# Side-chain edits in a minibinder against a molybdopterin synthase sulfur carrier subunit

The binder covered a patch of strands and adjoining loops on the molybdopterin synthase sulfur carrier subunit from Acidobacteriota. This surface combined hydrophobic side chains, several glutamates and glycine-containing loops. All structures and binding outcomes described here were computed, and none was measured.

Target sequence: MITILIAGYLTEFTGGRAEIKLNGSPATVEEALSRLWGEHIGLRDRVLTEQGEVRPHVNIFVNGETVSRNQVLKTSLDGDGEICIMPAVSGGCVSKVQSSSF

Starting binder sequence: SLPELSRASESALERLAAVFEREGLNESHVEEGFVIFRFLVRFSAKGDRSGQAEIIKNIEEWLALNRLRYAGTAEVSAILDELSRILEGLRPQ

In silico complex, binder last:
């Protein structure tokens, strides 16, 4: 059983669901997410670029592990697992320069 | 301890969910809370400091946003304050 955990503004694209359980046994994160996109069409564009890469402002964690952005989609899944997709808060900090003088 | 803080966060979130259900508030906001605290506990148990730091930033933003959203609901504010204290216990030293 693969469980997708969604946080932040991304839940607007899952009908407000933060926990989504996938049928079947996808072999990789990319395969699991392909099934996720099939059920939540608008979500893919918020998570991936048109080149199929994870957006800089999105983090994906697998089974409680930090995985490099370049390798996360290729990560193997062994039947049971959790994939967490959340906004990168540091990306928000980068887009908001502190307004106070330093 | 981590098991005690894990149980405390889960209990607080269950009470928050009950308030949300009773008051007809947006349950997706509580569901998100369960997700991010669960991940914090998992990263803490594994000792993954980079994952902890990123998730702590998300929890801090979630707390700030929901304090604003629910400022008029004292019971929600009190539980969010409780969750903030639990978060401090989970933060790496």
């Amino acid at each position: 059983m693969i469980t997708i955990l969604i946080a932040g503004y991304l839940t607007e694209f899952t009908g407000g669901r933060a926990e989504i359980k996938l049928n079947g046994s996808p072999a990789t994160v990319e395969e699991a997410l392909s099934r996720l996109w099939g059920e939540h069409i608008g979500l893919r564009d918020r998570v991936l670029t048109e080149q199929g890469e994870v957006r800089p402002h999105v983090n994906i964690f697998v089974n409680g592990e930090t995985v490099s952005r370049n390798q996360v989609l290729k990560t193997s899944l062994d039947g049971d697992g959790e994939i967490c997709i959340m906004p990168a808060v540091s990306g928000g900090c980068v887009s908001k320069v502190q307004s106070s003088s330093f | 301890s981590l098991p005690e803080l894990s149980r405390a966060s889960e209990s607080a979130l269950e009470r928050l969910a009950a308030v949300f259900e009773r008051e007809g508030l947006n349950e997706s906001h509580v569901e998100e809370g369960f997700v991010i605290f669960r991940f914090l506990v998992r990263f803490s148990a594994k000792g993954d400091r980079s994952g902890q730091a990123e998730i702590i930033k998300n929890i801090e933003e979630w707390l700030a946003l929901n304090r604003l959203r629910y400022a008029g609901t004292a019971e929600v504010s009190a539980i969010l304050d409780e969750l903030s204290r639990i978060l401090e216990g989970l933060r790496p030293q």

The 93-residue minibinder met the target through helices 2 and 3 and the loop between them. Each mutant was built from and compared with the parent, meaning the best design at that point. Residues belong to the binder unless marked as the target's.

## 1. K57G

K57G in helix 3 increased predicted affinity relative to the parent. Lys57 had rested against target Val89, which glycine only grazed. Elsewhere, Glu31 lost its proximity to the like-charged target Glu19, but Arg38 lost a salt bridge to target Glu82, so the contacts did not clearly explain the gain. The edit was carried forward.

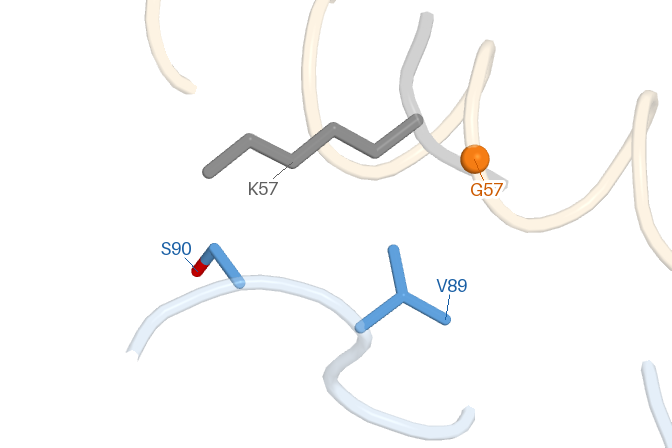
K57G beside target Val89 and Ser90, with the old side chain gray, the new residue orange and target residues blue. In every panel, a dashed line is a polar contact in that particular model; the text follows the consensus of the predictions, so the two can differ.

## 2. N58G

The N58G mutant, modelled with the target, was seemingly a weaker binder and was dropped. Asn58 had hydrogen-bonded to the backbone of target Pro87. Glycine lost that bond and is also a poor helix former, and either change may have loosened helix 3.

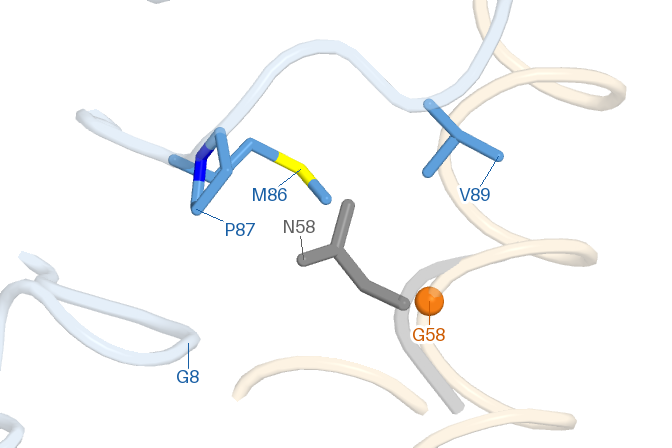
N58G near target Met86, Pro87 and Val89.

## 3. E32D, R42H, F43Y, E54H

Together, E32D, R42H, F43Y and E54H sharply lowered predicted affinity and were discarded. In the parent, Glu32 bonded to the target's Gly8 backbone, Arg42 paired with target Glu82, and Phe43 and Glu54 both touched target Phe61. The mutant could not be placed reliably, and no single edit could be blamed.

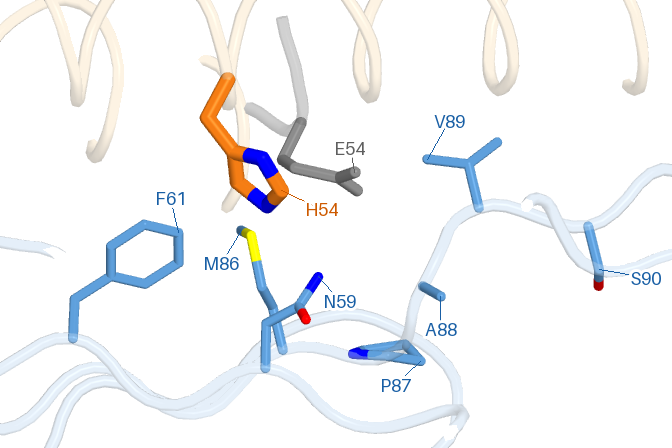
E54H near target Asn59, Phe61 and Val89.

## 4. N58E

With N58E, predicted affinity fell far below that of the parent, which was retained. No dependable binding geometry emerged. Glutamate cannot donate the hydrogen bond that asparagine made to the target's Pro87 backbone, and its charge was probably unwelcome beside a carbonyl oxygen.

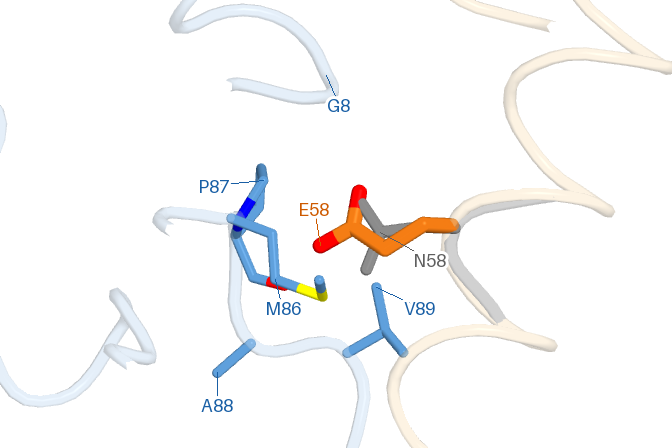
N58E overlaid on the parent's pose, near target Met86, Pro87 and Ala88.

## 5. S28Q, K46Y

The mutant carrying S28Q and K46Y was modelled as a much weaker binder and was set aside. Ser28 had lain against target Gly16, while Lys46 had bonded to the target's Asn63 backbone and paired with target Glu65. Losing that positive charge was a plausible cause, but the edits were not separated and the mutant's placement was uncertain.

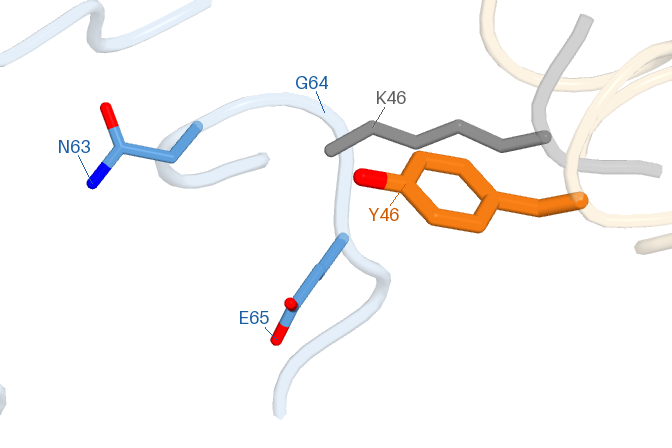
K46Y beside target Asn63, Gly64 and Glu65.

## 6. E54V, I55A

E54V and I55A together raised predicted affinity, and both were kept. Glu54 had hydrogen-bonded to target Asn59 and the target's Val89 backbone, whereas Val54 nestled against target Asn59, Phe61 and Met86. Ala55 kept little of isoleucine's contact with target Met86. A compact nonpolar residue at position 54 may have suited this largely hydrophobic patch better than a carboxylate, although neither edit was tested alone.

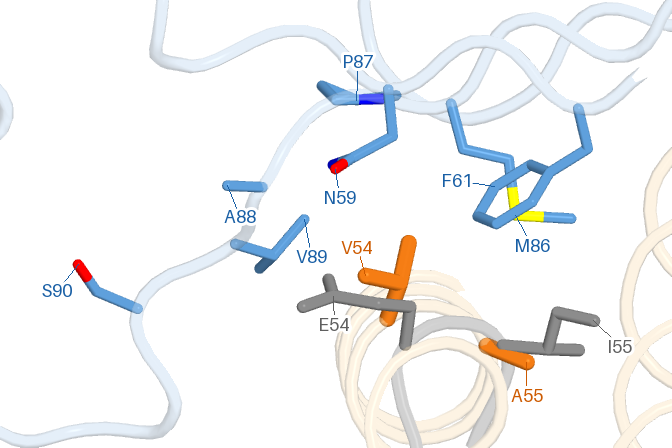
E54V and I55A near target Asn59, Phe61 and Met86.

## 7. E31Q

E31Q decreased predicted affinity relative to the parent and was rejected. Gln31 preserved the backbone hydrogen bond and packing at target Ala18 but lost contact with target Glu19. Removing the apparent repulsion between two glutamates thus brought no net benefit, perhaps because the lost packing mattered more.

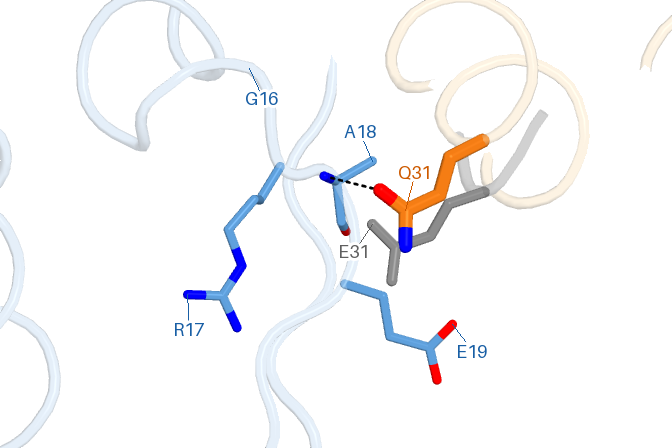
E31Q beside target Arg17, Ala18 and Glu19.

## 8. F39Q

The F39Q mutant appeared a far stronger binder in the modelled complex and became the parent. Like phenylalanine, Gln39 lay against target Leu5, Cys84 and Met86, but it turned a simple contact with target Glu82 into a hydrogen bond. Glutamine probably suited this boundary between nonpolar and charged surface because its methylene groups can pack while its amide donates to a carboxylate.

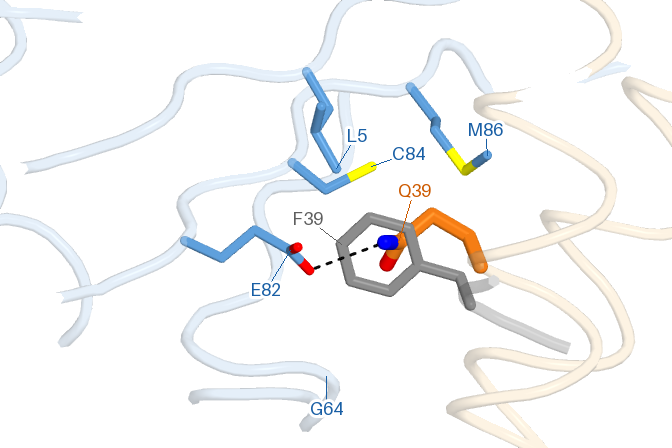
F39Q among target Leu5, Glu82, Cys84 and Met86.

## 9. D48I

D48I greatly lowered predicted affinity and was not kept. Asp48, in the loop between the contacting helices, had hydrogen-bonded to both the backbone and side chain of target Thr66. An isoleucine side chain can form neither bond, which may explain why no reliable complex was obtained.

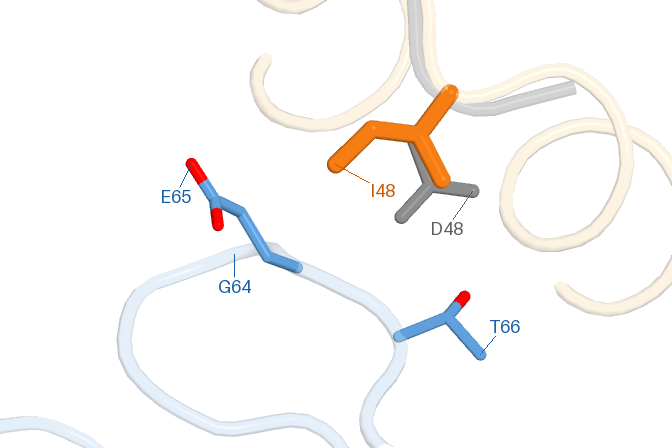
D48I overlaid on the parent's pose, near target Glu65 and Thr66.

## 10. E31Q, E32T, G57T, N58I

With E31Q, E32T, G57T and N58I combined, predicted affinity dropped steeply, and the parent stood. The binder shifted on the target. Position 31 lost a salt bridge to target Arg17, and positions 31, 32 and 58 lost their bonds to the target backbone at Ala18, Gly8 and Pro87, respectively. New packing by Ile58 against target Met86, Pro87 and Ala88 apparently did not compensate.

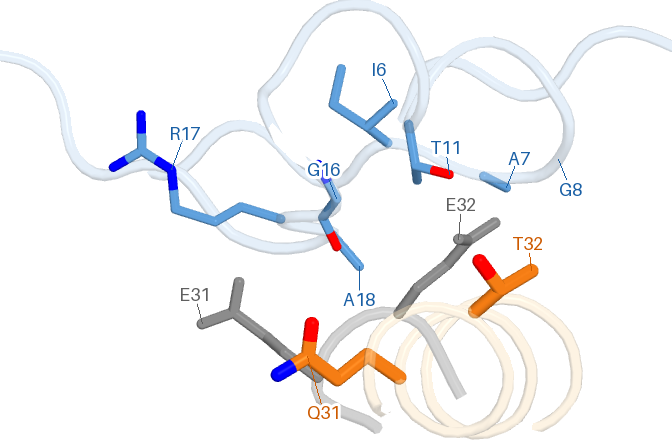
E32T and E31Q near target Ala7, Gly8, Arg17 and Ala18.

## 11. S28N, S50P, G51A, A55V

The mutant with S28N, S50P, G51A and A55V was modelled as a stronger binder, and all four edits were carried forward. Asn28 added a hydrogen bond to the target's Gly15 backbone. Ala51 and Val55 firmed up marginal contacts with target Phe61 and Met86, respectively, while Pro50 made no persistent contact. The new bond and closer packing were both possible contributors.

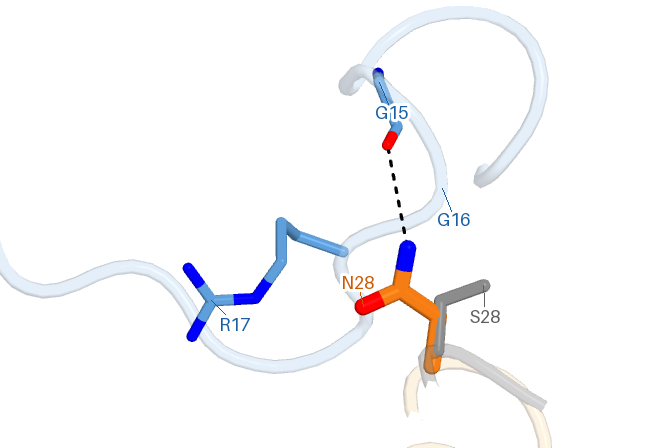
S28N beside target Gly15, Gly16 and Arg17.

## 12. N28T, E31Y, V35E, F43A

N28T, E31Y, V35E and F43A jointly cut predicted affinity by a wide margin and were discarded. The mutant had no well-defined position on the target. The edits replaced two residues that bonded to target backbone, put a charge where Val35 had met target Leu5 and Ala18, and removed the ring contacting target Phe61. Any of these could have contributed.

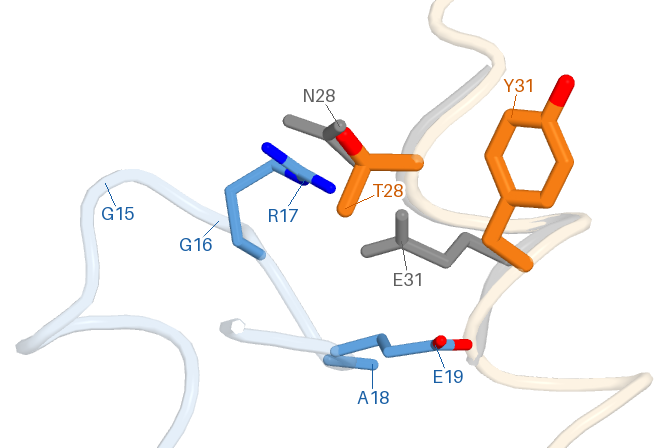
N28T and E31Y overlaid on the parent's pose, along target Gly15 to Glu19.

## 13. E31N, R42H, V54F, N58L

For E31N, R42H, V54F and N58L together, computed affinity was far lower, so the parent remained. Glu31 and Arg42 had formed salt bridges with target Arg17 and Glu82, and Asn58 had bonded to target Pro87. Losing these links, or crowding the Val54 site with phenylalanine, may have been responsible, but the modelled complex was too uncertain to tell.

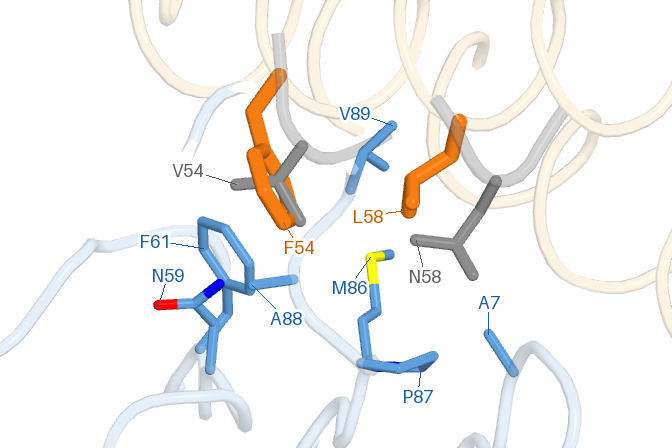
V54F and N58L near target Asn59, Phe61, Met86 and Pro87.

## 14. F43S

The modelled F43S mutant seemed to bind more weakly and was dropped. Phe43 had leaned on target Phe61 and Gly64, whereas serine made no lasting contact. A small polar side chain probably left this aromatic patch poorly covered. Asn28 also lost its bond to target Gly15.

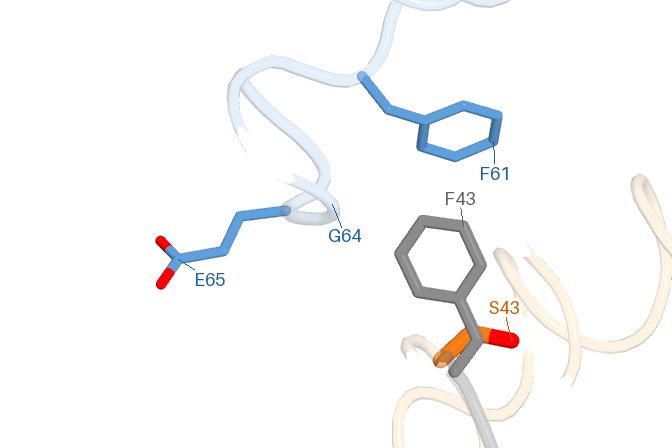
F43S near target Phe61, Gly64 and Glu65.

## 15. E31W, F43K, G57L, E61M

E31W, F43K, G57L and E61M severely lowered predicted affinity and were rejected. No trustworthy arrangement of the complex was found. Likely costs included the bonds from Glu31 to target Arg17, Ala18 and Glu19 and the aromatic packing of Phe43. These could not be separated from the changes at positions 57 and 61, beside target Val89.

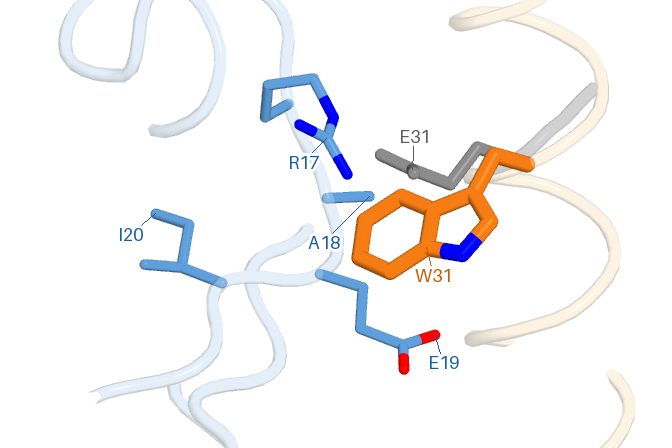
E31W overlaid on the parent's pose, near target Arg17, Ala18 and Glu19.

## 16. V55A

With V55A, predicted affinity roughly matched the parent's, and Val55 was retained. Alanine still reached target Met86 in this background. Because this reversed one edit of mutant 11, that earlier gain probably came from among S28N, S50P and G51A.

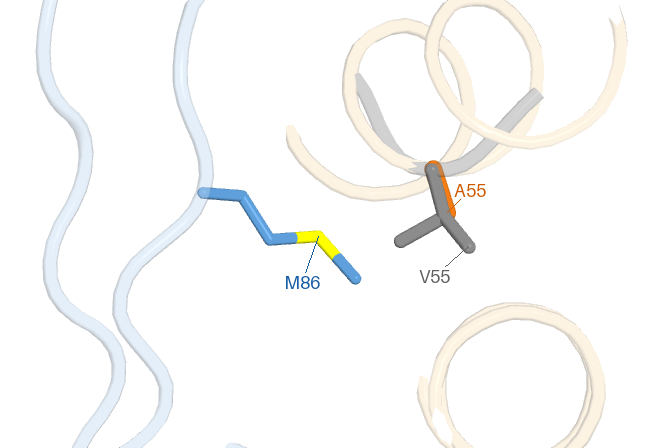
V55A beside target Met86.

## 17. Q52M, A71S

The mutant carrying Q52M and A71S was seemingly no different as a binder when modelled, and was not adopted. Neither position engaged the target consistently before or after the edits, in keeping with the neutral result.

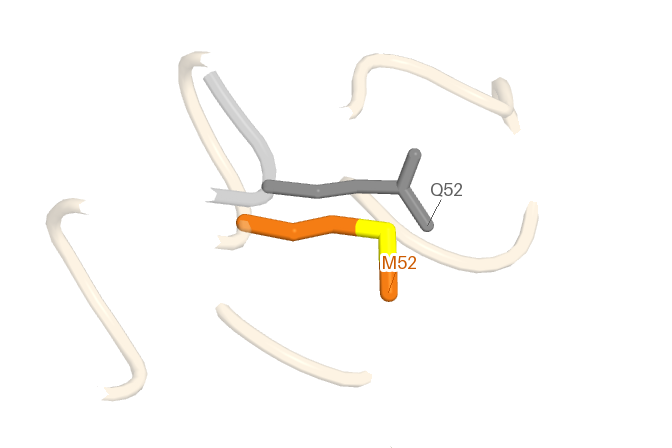
Q52M, with no target residue close enough to be drawn.

## 18. E31D, K46E, E61Y, R67A

E31D, K46E, E61Y and R67A greatly reduced predicted affinity and were discarded. The binder moved, leaving none of the edited residues in stable contact, and Asp48 lost its bond to target Thr66. The shorter Asp31 may have failed to reach its partners, and Glu46 may have been repelled by target Glu65, with which Lys46 had paired.

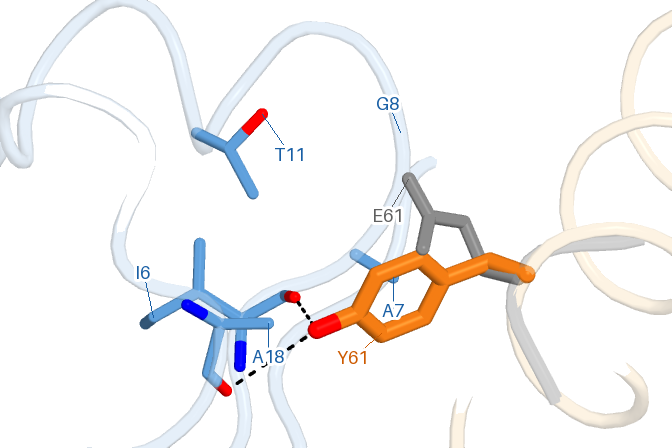
E61Y near target Ile6, Ala7, Gly8 and Thr11, with the parent overlaid on the mutant's pose.

## The best design and the target's preferences

Mutant 11 was the best overall, with a confidently modelled interface and far stronger predicted binding than the start. Its net edits were S28N, F39Q, S50P, G51A, E54V, I55V and K57G.

Final binder sequence: SLPELSRASESALERLAAVFEREGLNENHVEEGFVIFRQLVRFSAKGDRPAQAVVIGNIEEWLALNRLRYAGTAEVSAILDELSRILEGLRPQ

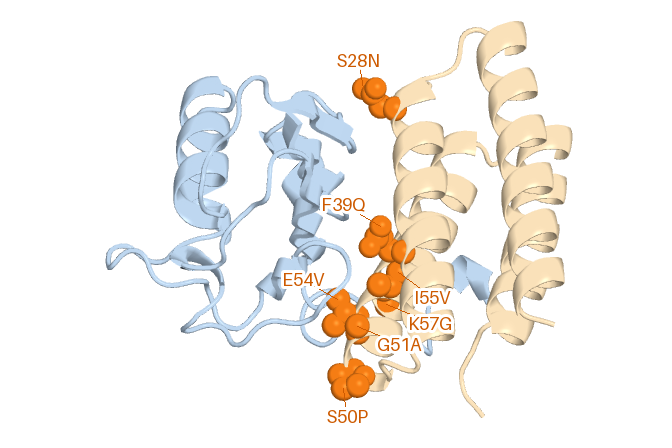
The final complex, with the target pale blue, the binder pale orange and side chains that differ from the start as orange spheres.

The predictions favored nonpolar cover for target Leu5, Phe61 and Met86, supplied by aromatic Phe43 and compact Val35, Ala51 and Val54, with either valine or alanine at position 55. Where that patch met target Glu82, they strongly favored Gln39, which could both pack and donate a hydrogen bond.

Around this center, single edits supported glutamate at position 31, aspartate at 48 and asparagine at 58, all hydrogen-bonding to the target. The best design also used Asn28 and Glu32 to engage target backbone, and Arg42 and Lys46 to pair with target Glu82 and Glu65, although these positions were edited only in combination. The predictions argued against shrinking Phe43 to a small polar residue, neutralizing Glu31, placing glycine or an acid at position 58, or making position 48 hydrophobic.